Designing a minibinder against the relaxosome protein MobC

The surface that this binder covered on MobC, a bacterial plasmid mobilization relaxosome protein, was mostly helical. It offered leucines, valines and a tryptophan, with polar side chains scattered among them and a short loop between two helical stretches. The structures were computed, and each mutation's effect was judged from a model's assessment of the interface, with nothing measured.

The target sequence was: MAKRKRDVPVLFWVSAEELELIRQKMQQYGTENLSAYLRKMALDGYVVQLDLPELKELVSLMRYSSNNLNQLTRKVHETGRVYDADLEDISQRQKQLWEGVKEILTQLSKLS

The 75-residue binder started as: GLEERRRELEALWEETDAKIEHPELRRLVRQDHELWDALIERIAEAGGPEAERVRARLYDMLIEEAREVIAVANQ

Structure prediction before any mutation:
């Protein structure tokens, strides 16, 4: 018997519902080999850390920033003017947004 | 000048986009860039020396931030 190339076990638990969903995806892919499928998805898949608190905070900041920028854009259209207070407001929010982006990039660099 | 600043920001934003691999983060950053482009375009349409001063200030801020993000992404 040839020497095993894959000699490290990986163990995890899924619910019965999760296993059914995995098997449906495997059927669409055209395989019945669970270990091969999971290994391929882990190696070729892109890991997204959707439970990062920083990402949830960034989504909220982006929604608020989008509203502020859109409002200022309309105000400039209607008045033809840009007020210093409005510039300070959007600058402050942009700083907060980019600190969030930098924090996420830092957390992602720890995973690679 | 303003045109030189605009070109520098565009180059930095292209580099930022290339360095962000996380799909959701990249989408949020692209959305932010589009909103800033819309605002700056509207200010340019208003015209005059005040509009030029404001655009220069915004470009300088955005350029500085883009450089910082790229520096973090290169770590």
């Amino acid at each position: 018997m040839a020497k095993r190339k894959r000699d490290v076990p990986v163990l995890f638990w899924v619910s019965a519902e999760e296993l059914e969903l995995i098997r449906q995806k495997m059927q669409q892919y055209g395989t019945e080999n669970l270990s091969a499928y999971l290994r391929k998805m882990a190696l070729d898949g892109y890991v997204v850390q959707l439970d990062l608190p920083e990402l949830k905070e960034l989504v909220s900041l982006m929604r608020y920033s989008s509203n502020n920028l859109n409002q200022l854009t309309r105000k400039v259209h209607e008045t033809g003017r840009v007020y210093d207070a409005d510039l300070e407001d959007i600058s402050q929010r942009q700083k907060q947004l980019w600190e969030g982006v930098k924090e996420i990039l830092t957390q992602l660099s720890k995973l690679s | 000048g303003l045109e030189e600043r605009r070109r520098e920001l565009e180059a930095l934003w292209e580099e930022t986009d290339a360095k962000i691999e996380h799909p959701e983060l990249r989408r949020l950053v692209r959305q932010d860039h589009e909103l800033w482009d819309a605002l700056i375009e509207r200010i340019a349409e208003a015209g005059g020396p005040e509009a030029e001063r404001v655009r220069a200030r915004l470009y300088d801020m955005l350029i500085e931030e883009a450089r910082e993000v790229i520096a973090v992404a290169n770590q």

The binder had three helices and met MobC mainly through the second and third. A script chose the mutations, and each variant was built on and compared with the best design up to that point, called the reference.

The first mutation, histidine 33 to leucine, was predicted to improve binding. In the binder's second helix, His33 had made no consistent contact with MobC, whereas the leucine rested against target Trp98. Next door, binder Asp32 gained a hydrogen bond to the same tryptophan, and binder Leu28 and Ile43 reached target Val59 and Val76, respectively. A nonpolar side chain probably suited the broad indole ring, and this variant became the reference.

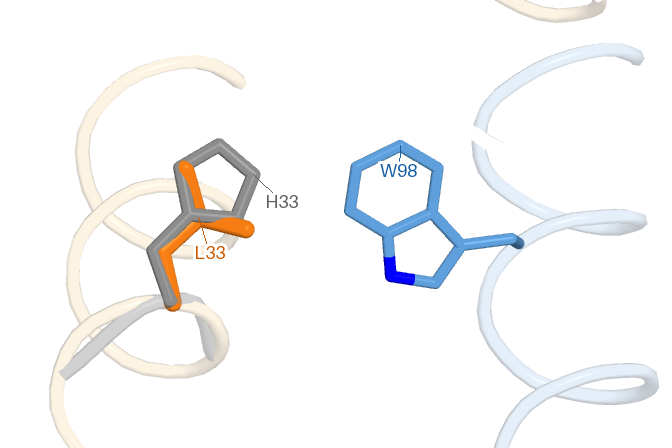
Histidine 33 to leucine is shown beside target Trp98, with the old side chain in gray, the new one in orange and the target in blue. These views use one predicted model apiece and draw its polar contacts as dashes; the description keeps to bonds found in a majority of the models.

With glutamate 50 to leucine and glutamate 65 to glycine, both in the third helix, predicted binding was weaker. Binder Glu50 had formed a salt bridge with target Arg81, and binder Glu65 had lain against target Trp98. The variant could not be placed on MobC with confidence, and either mutation might have been responsible. The pair was dropped.

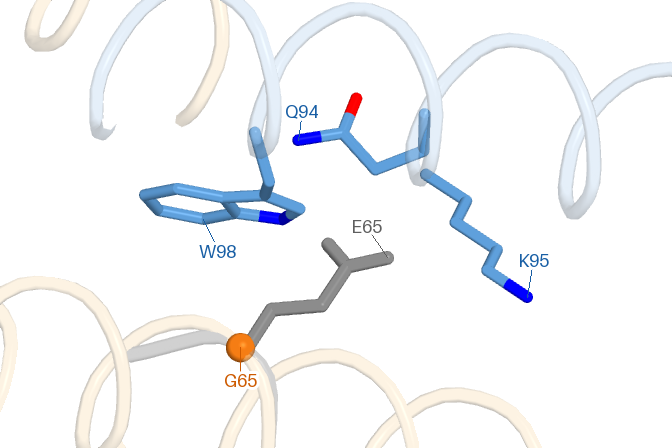
Glutamate 65 to glycine is shown with target Gln94, Lys95 and Trp98.

Alanine 38 to arginine, together with valine 54 to isoleucine, was expected to reduce affinity greatly. Binder Ala38, in the second helix, had only grazed target Thr73, while binder Val54, in the third, had fitted against target Val82 and Leu87. Both replacements were larger, so crowding was plausible, but no reliable complex emerged to show it. Neither was kept.

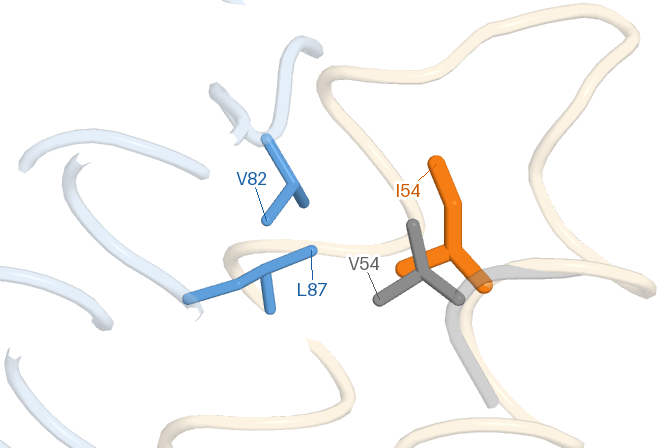
Valine 54 to isoleucine is shown near target Val82 and Leu87, with the variant superimposed on the earlier design's pose.

Predicted affinity decreased sharply with tryptophan 36 to arginine. From the middle of the binder's second helix, Trp36 had contacted target Leu69, Ile90 and Gln94, and had hydrogen-bonded to that glutamine. Arginine can also donate hydrogen bonds, but it probably made a poor substitute for a large aromatic ring among nonpolar neighbours. Its contacts could not be established, and the tryptophan stayed.

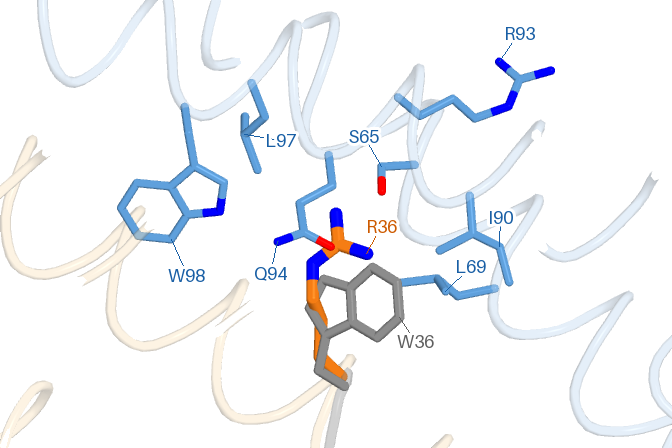
Tryptophan 36 to arginine is shown among target residues including Leu69, Ile90 and Gln94.

Changing glutamate 50 to glutamine was predicted to impair binding severely. Glutamine has nearly the same shape but lacks the negative charge that had paired with target Arg81, and the variant had no dependable placement. This suggested that the carboxylate mattered near the target's loop, though not necessarily through that one salt bridge. The reference was unchanged.

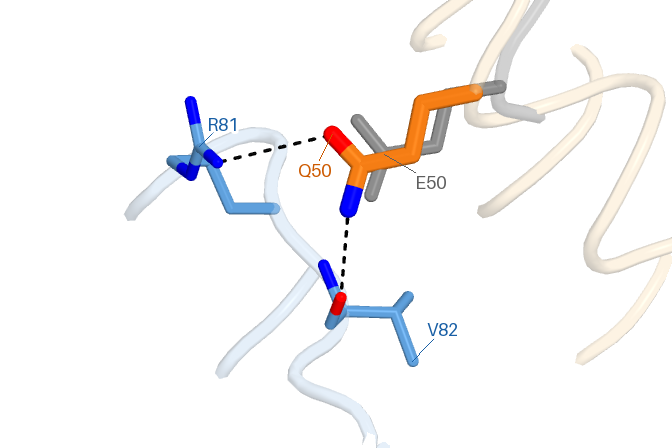
Glutamate 50 to glutamine is shown with target Arg81 and Val82.

A variant combining leucine 35 to asparagine with arginine 57 to tyrosine had much weaker predicted binding. Binder Leu35, in the second helix, had covered target Ser66 and Leu69, and binder Arg57, in the third, had leaned on target Leu87. Lost nonpolar surface or an awkward new ring could have done the damage, but the modelled complex was too uncertain to say. Both mutations were discarded.

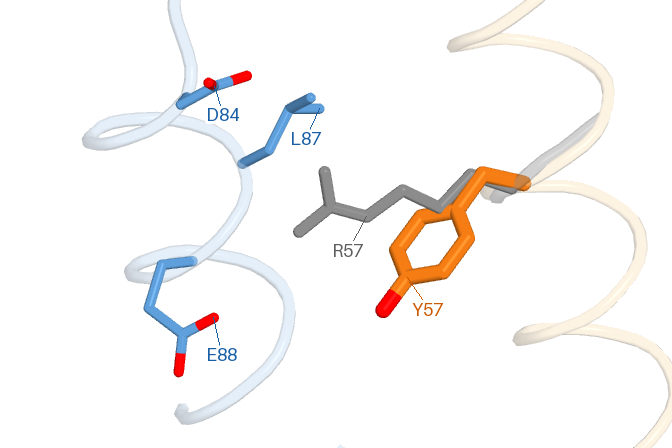
Arginine 57 to tyrosine is shown near target Asp84, Leu87 and Glu88, with the variant overlaid on the earlier design's pose.

Aspartate 32 to methionine was expected to reduce affinity. In the binder's second helix, Asp32 had touched target Met62 and Leu97 while accepting hydrogen bonds from target Gln94 and Trp98. Methionine is longer and a poor hydrogen-bond partner, which may explain why no convincing arrangement was found despite the nonpolar neighbours. The aspartate was retained.

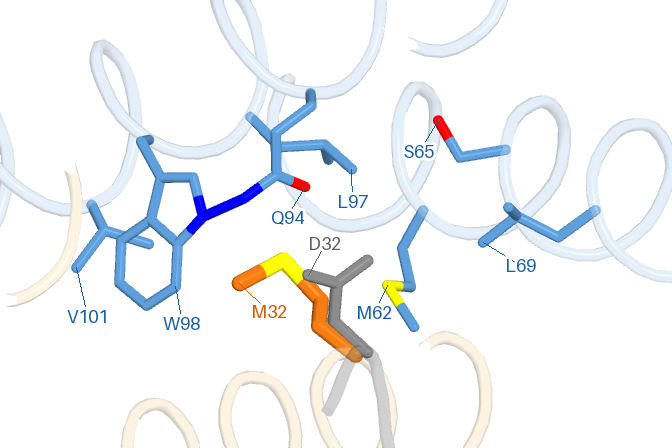
Aspartate 32 to methionine is shown among target residues including Met62, Gln94, Leu97 and Trp98.

With alanine 51 to serine, predicted affinity increased. Neither side chain at this third-helix position made a lasting contact with MobC. Elsewhere, binder Glu65 came to rest on target Gln94, and binder Glu50 lost its salt bridge to target Arg81, so that bridge was apparently dispensable. The contacts did not clearly explain the gain. Binder Ser51 joined Leu33 in the reference.

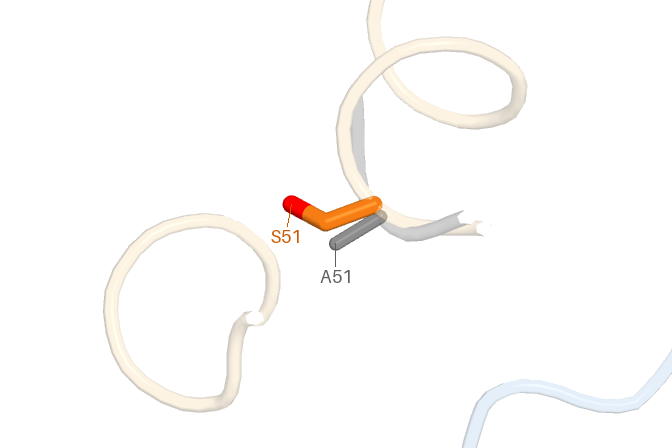
Alanine 51 to serine is shown with no target residue close enough to be drawn.

The mutation of isoleucine 20 to tryptophan was predicted to impair binding greatly. Binder Ile20 sat in the loop before the second helix and had only brushed target Leu105. Light contact need not mean spare room, and the bulky ring may have disturbed the loop or its approach to MobC. There was no trustworthy structure to confirm this, and the variant was set aside.

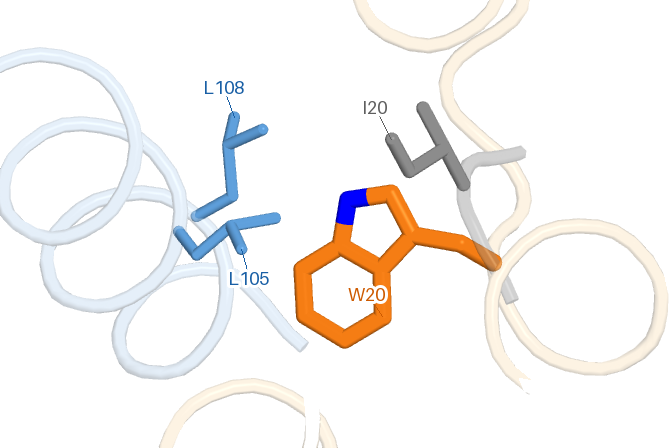
Isoleucine 20 to tryptophan is shown with target Leu105 and Leu108.

Predicted binding was weaker after leucine 33 to phenylalanine. The new ring lay against target Trp98, as the leucine had, but found no additional partner, and binder Glu65 lost its packing against target Gln94. Leucine's smaller, branched shape seemed to fit better than an aromatic ring, and it remained in the reference.

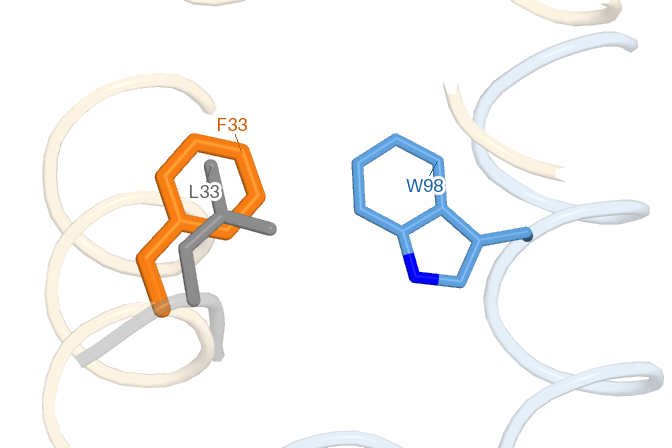
Leucine 33 to phenylalanine is shown beside target Trp98.

Leucine 35 to isoleucine was expected to reduce affinity substantially. The isoleucine still met target Ser66 and Leu69, but binder Ile43 lost contact with target Val76, and binder Glu65 lost a hydrogen bond to target Gln94. Isoleucine branches closer to the backbone, which may have altered how the second helix was seated and affected distant contacts. The leucine was kept.

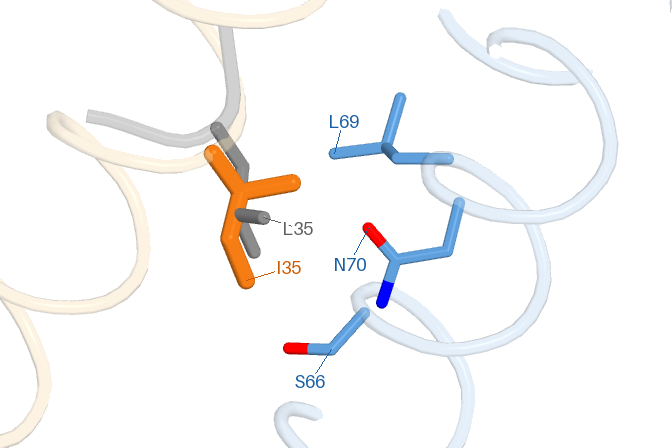
Leucine 35 to isoleucine is shown with target Ser66, Leu69 and Asn70.

Leucine 39 to glutamate, together with glutamate 65 to glycine, was expected to enhance affinity greatly. In the binder's second helix, Leu39 had rested on target Leu72 and Thr73, whereas the glutamate lay along target Leu69 and hydrogen-bonded to Thr73. Its carbon stem and polar tip plausibly suited that mixed patch. Binder Glu65 had packed against and hydrogen-bonded to target Gln94, while the glycine merely skimmed target Trp98.

Other contacts shifted too. Binder Trp36 gained a hydrogen bond to target Ser65, and binder Ile43 met target Thr73. Binder Arg42 left target Val76 and traded its hydrogen bond with target His77 for one involving the backbone, while binder Asp32 lost its bond to target Trp98. Both mutations entered the reference. Neither had been tried alone, so the credit could not be divided, but the glycine's earlier appearance showed that one mutation can belong to both a losing and a winning pair.

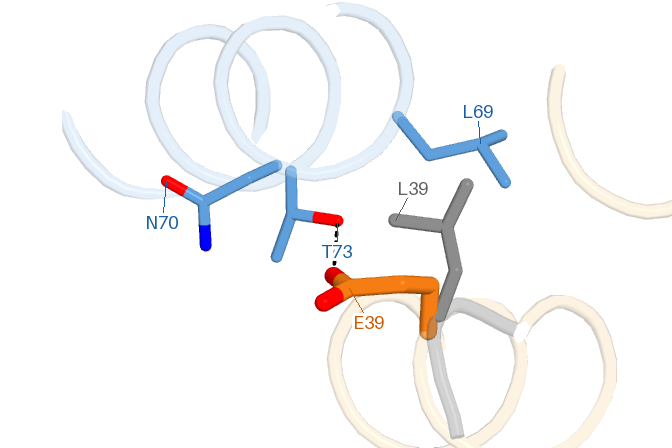
Leucine 39 to glutamate is shown with target Leu69, Asn70 and Thr73, with the old binder superimposed on the new pose.

On its own, glutamate 50 to leucine made predicted binding far weaker. In the reference, binder Glu50 now lay against target Gly80 and Arg81 and hydrogen-bonded to the backbone of target Val82. A leucine side chain cannot make that bond, and the variant could not be reliably positioned. Taken with the glutamine result, this pointed to a preference for a carboxylate beside the loop, and the glutamate stayed.

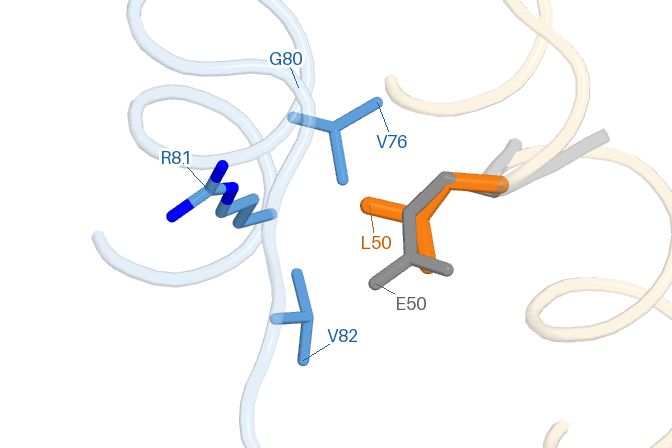
Glutamate 50 to leucine is shown near target Val76, Gly80, Arg81 and Val82, with the variant overlaid on the earlier design's pose.

Threonine 16 to leucine left predicted affinity essentially unchanged. This position in the binder's first helix had no persistent contact with MobC before or after. Binder Val69 picked up a contact with target Lys102, to no evident benefit, and the mutation was not carried forward.

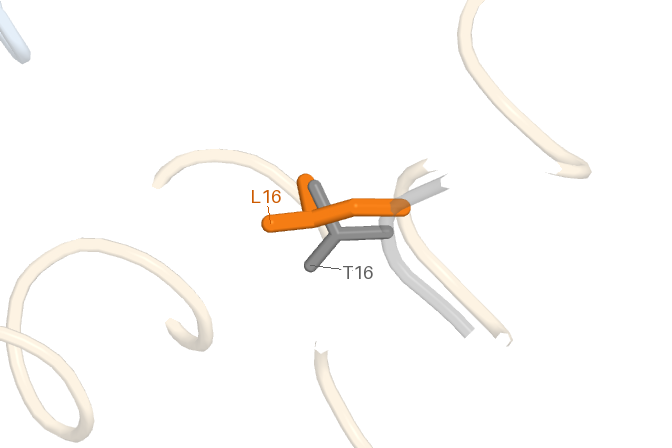
Threonine 16 to leucine is shown with no target residue near enough to appear.

Predicted binding was about the same with glycine 1 to serine. Neither residue engaged MobC from the binder's amino terminus, which probably explained the lack of effect. The reference kept its glycine.

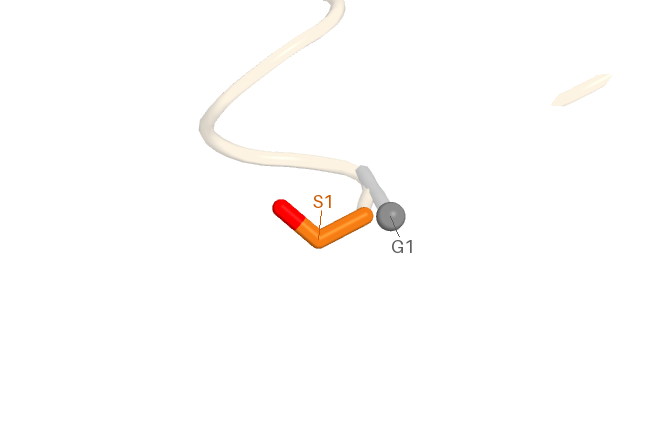
Glycine 1 to serine is shown with no target residue within drawing range.

When glutamate 50 to leucine was paired with alanine 73 to leucine, predicted affinity decreased steeply. Binder Ala73, near the end of the third helix, had no regular partner on MobC, whereas binder Glu50 had held the target loop from Gly80 to Val82. The rejected variant gave no credible complex. Losing the glutamate had already been very costly alone, so this said little about leucine at binder position 73.

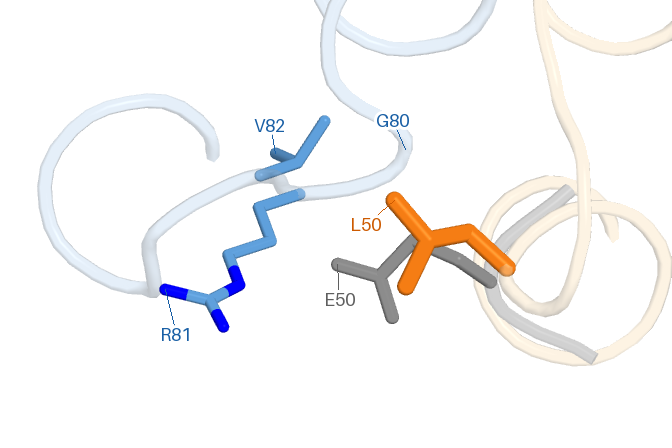
Glutamate 50 to leucine is shown with target Gly80, Arg81 and Val82, with the variant placed on the earlier design's pose.

Alanine 73 to serine was expected to leave affinity much as it was. Unlike the alanine, the serine made a glancing contact with target Leu105, and binder Met61 gained one with target Ile90. These additions apparently counted for little, and the reference stood.

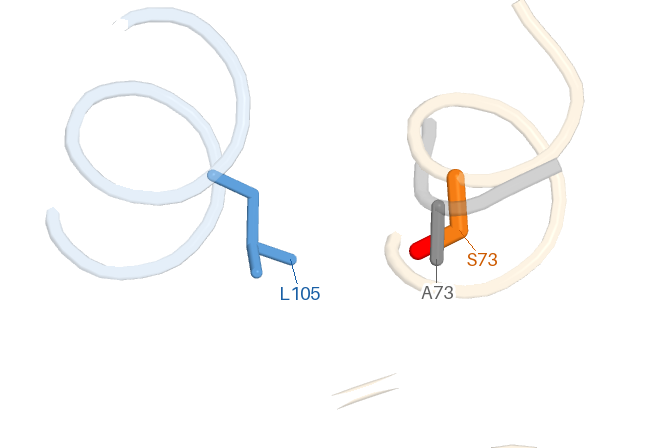
Alanine 73 to serine is shown beside target Leu105.

The best design overall carried histidine 33 to leucine, leucine 39 to glutamate, alanine 51 to serine and glutamate 65 to glycine. Its predicted binding was far stronger than that of the starting design, and its interface was modelled with confidence.

Its sequence was: GLEERRRELEALWEETDAKIEHPELRRLVRQDLELWDAEIERIAEAGGPESERVRARLYDMLIEGAREVIAVANQ

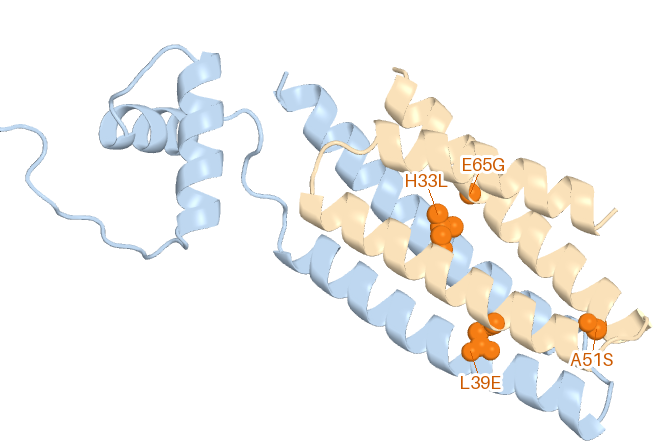
The whole final complex is shown with the target in pale blue, the binder in pale orange and the side chains that differ from the start as orange spheres.

For this face of MobC, the predictions favored broad nonpolar contact from two helices, with polar groups at particular sites. In the final model, binder Leu25, Leu28 and Val29 covered target Val59, Met62, Trp98, Val101, Ile104 and Leu105. Binder Ile43, Val54, Leu58 and Met61 covered the region around target Leu72, Val76, Val82 and Leu87. Between these patches, the preferred binder residues were tryptophan at 36, for both packing and hydrogen bonding, aspartate at 32, facing target Gln94, and leucine at 35. Beside the target's loop, glutamate at binder position 50 was strongly favored over glutamine or leucine.

The predictions also preferred leucine at binder position 33 and serine at 51, although neither was among the final contacts. Glutamate at 39, which hydrogen-bonded to target Thr73, and glycine at 65 were supported only as a pair. The changes to avoid in the binder were removing the charge at 50, arginine at 36, methionine at 32, isoleucine at 35, and bulky aromatic rings at 20 or 33. Single mutations at the binder's peripheral positions 1, 16 and 73 offered no predicted advantage.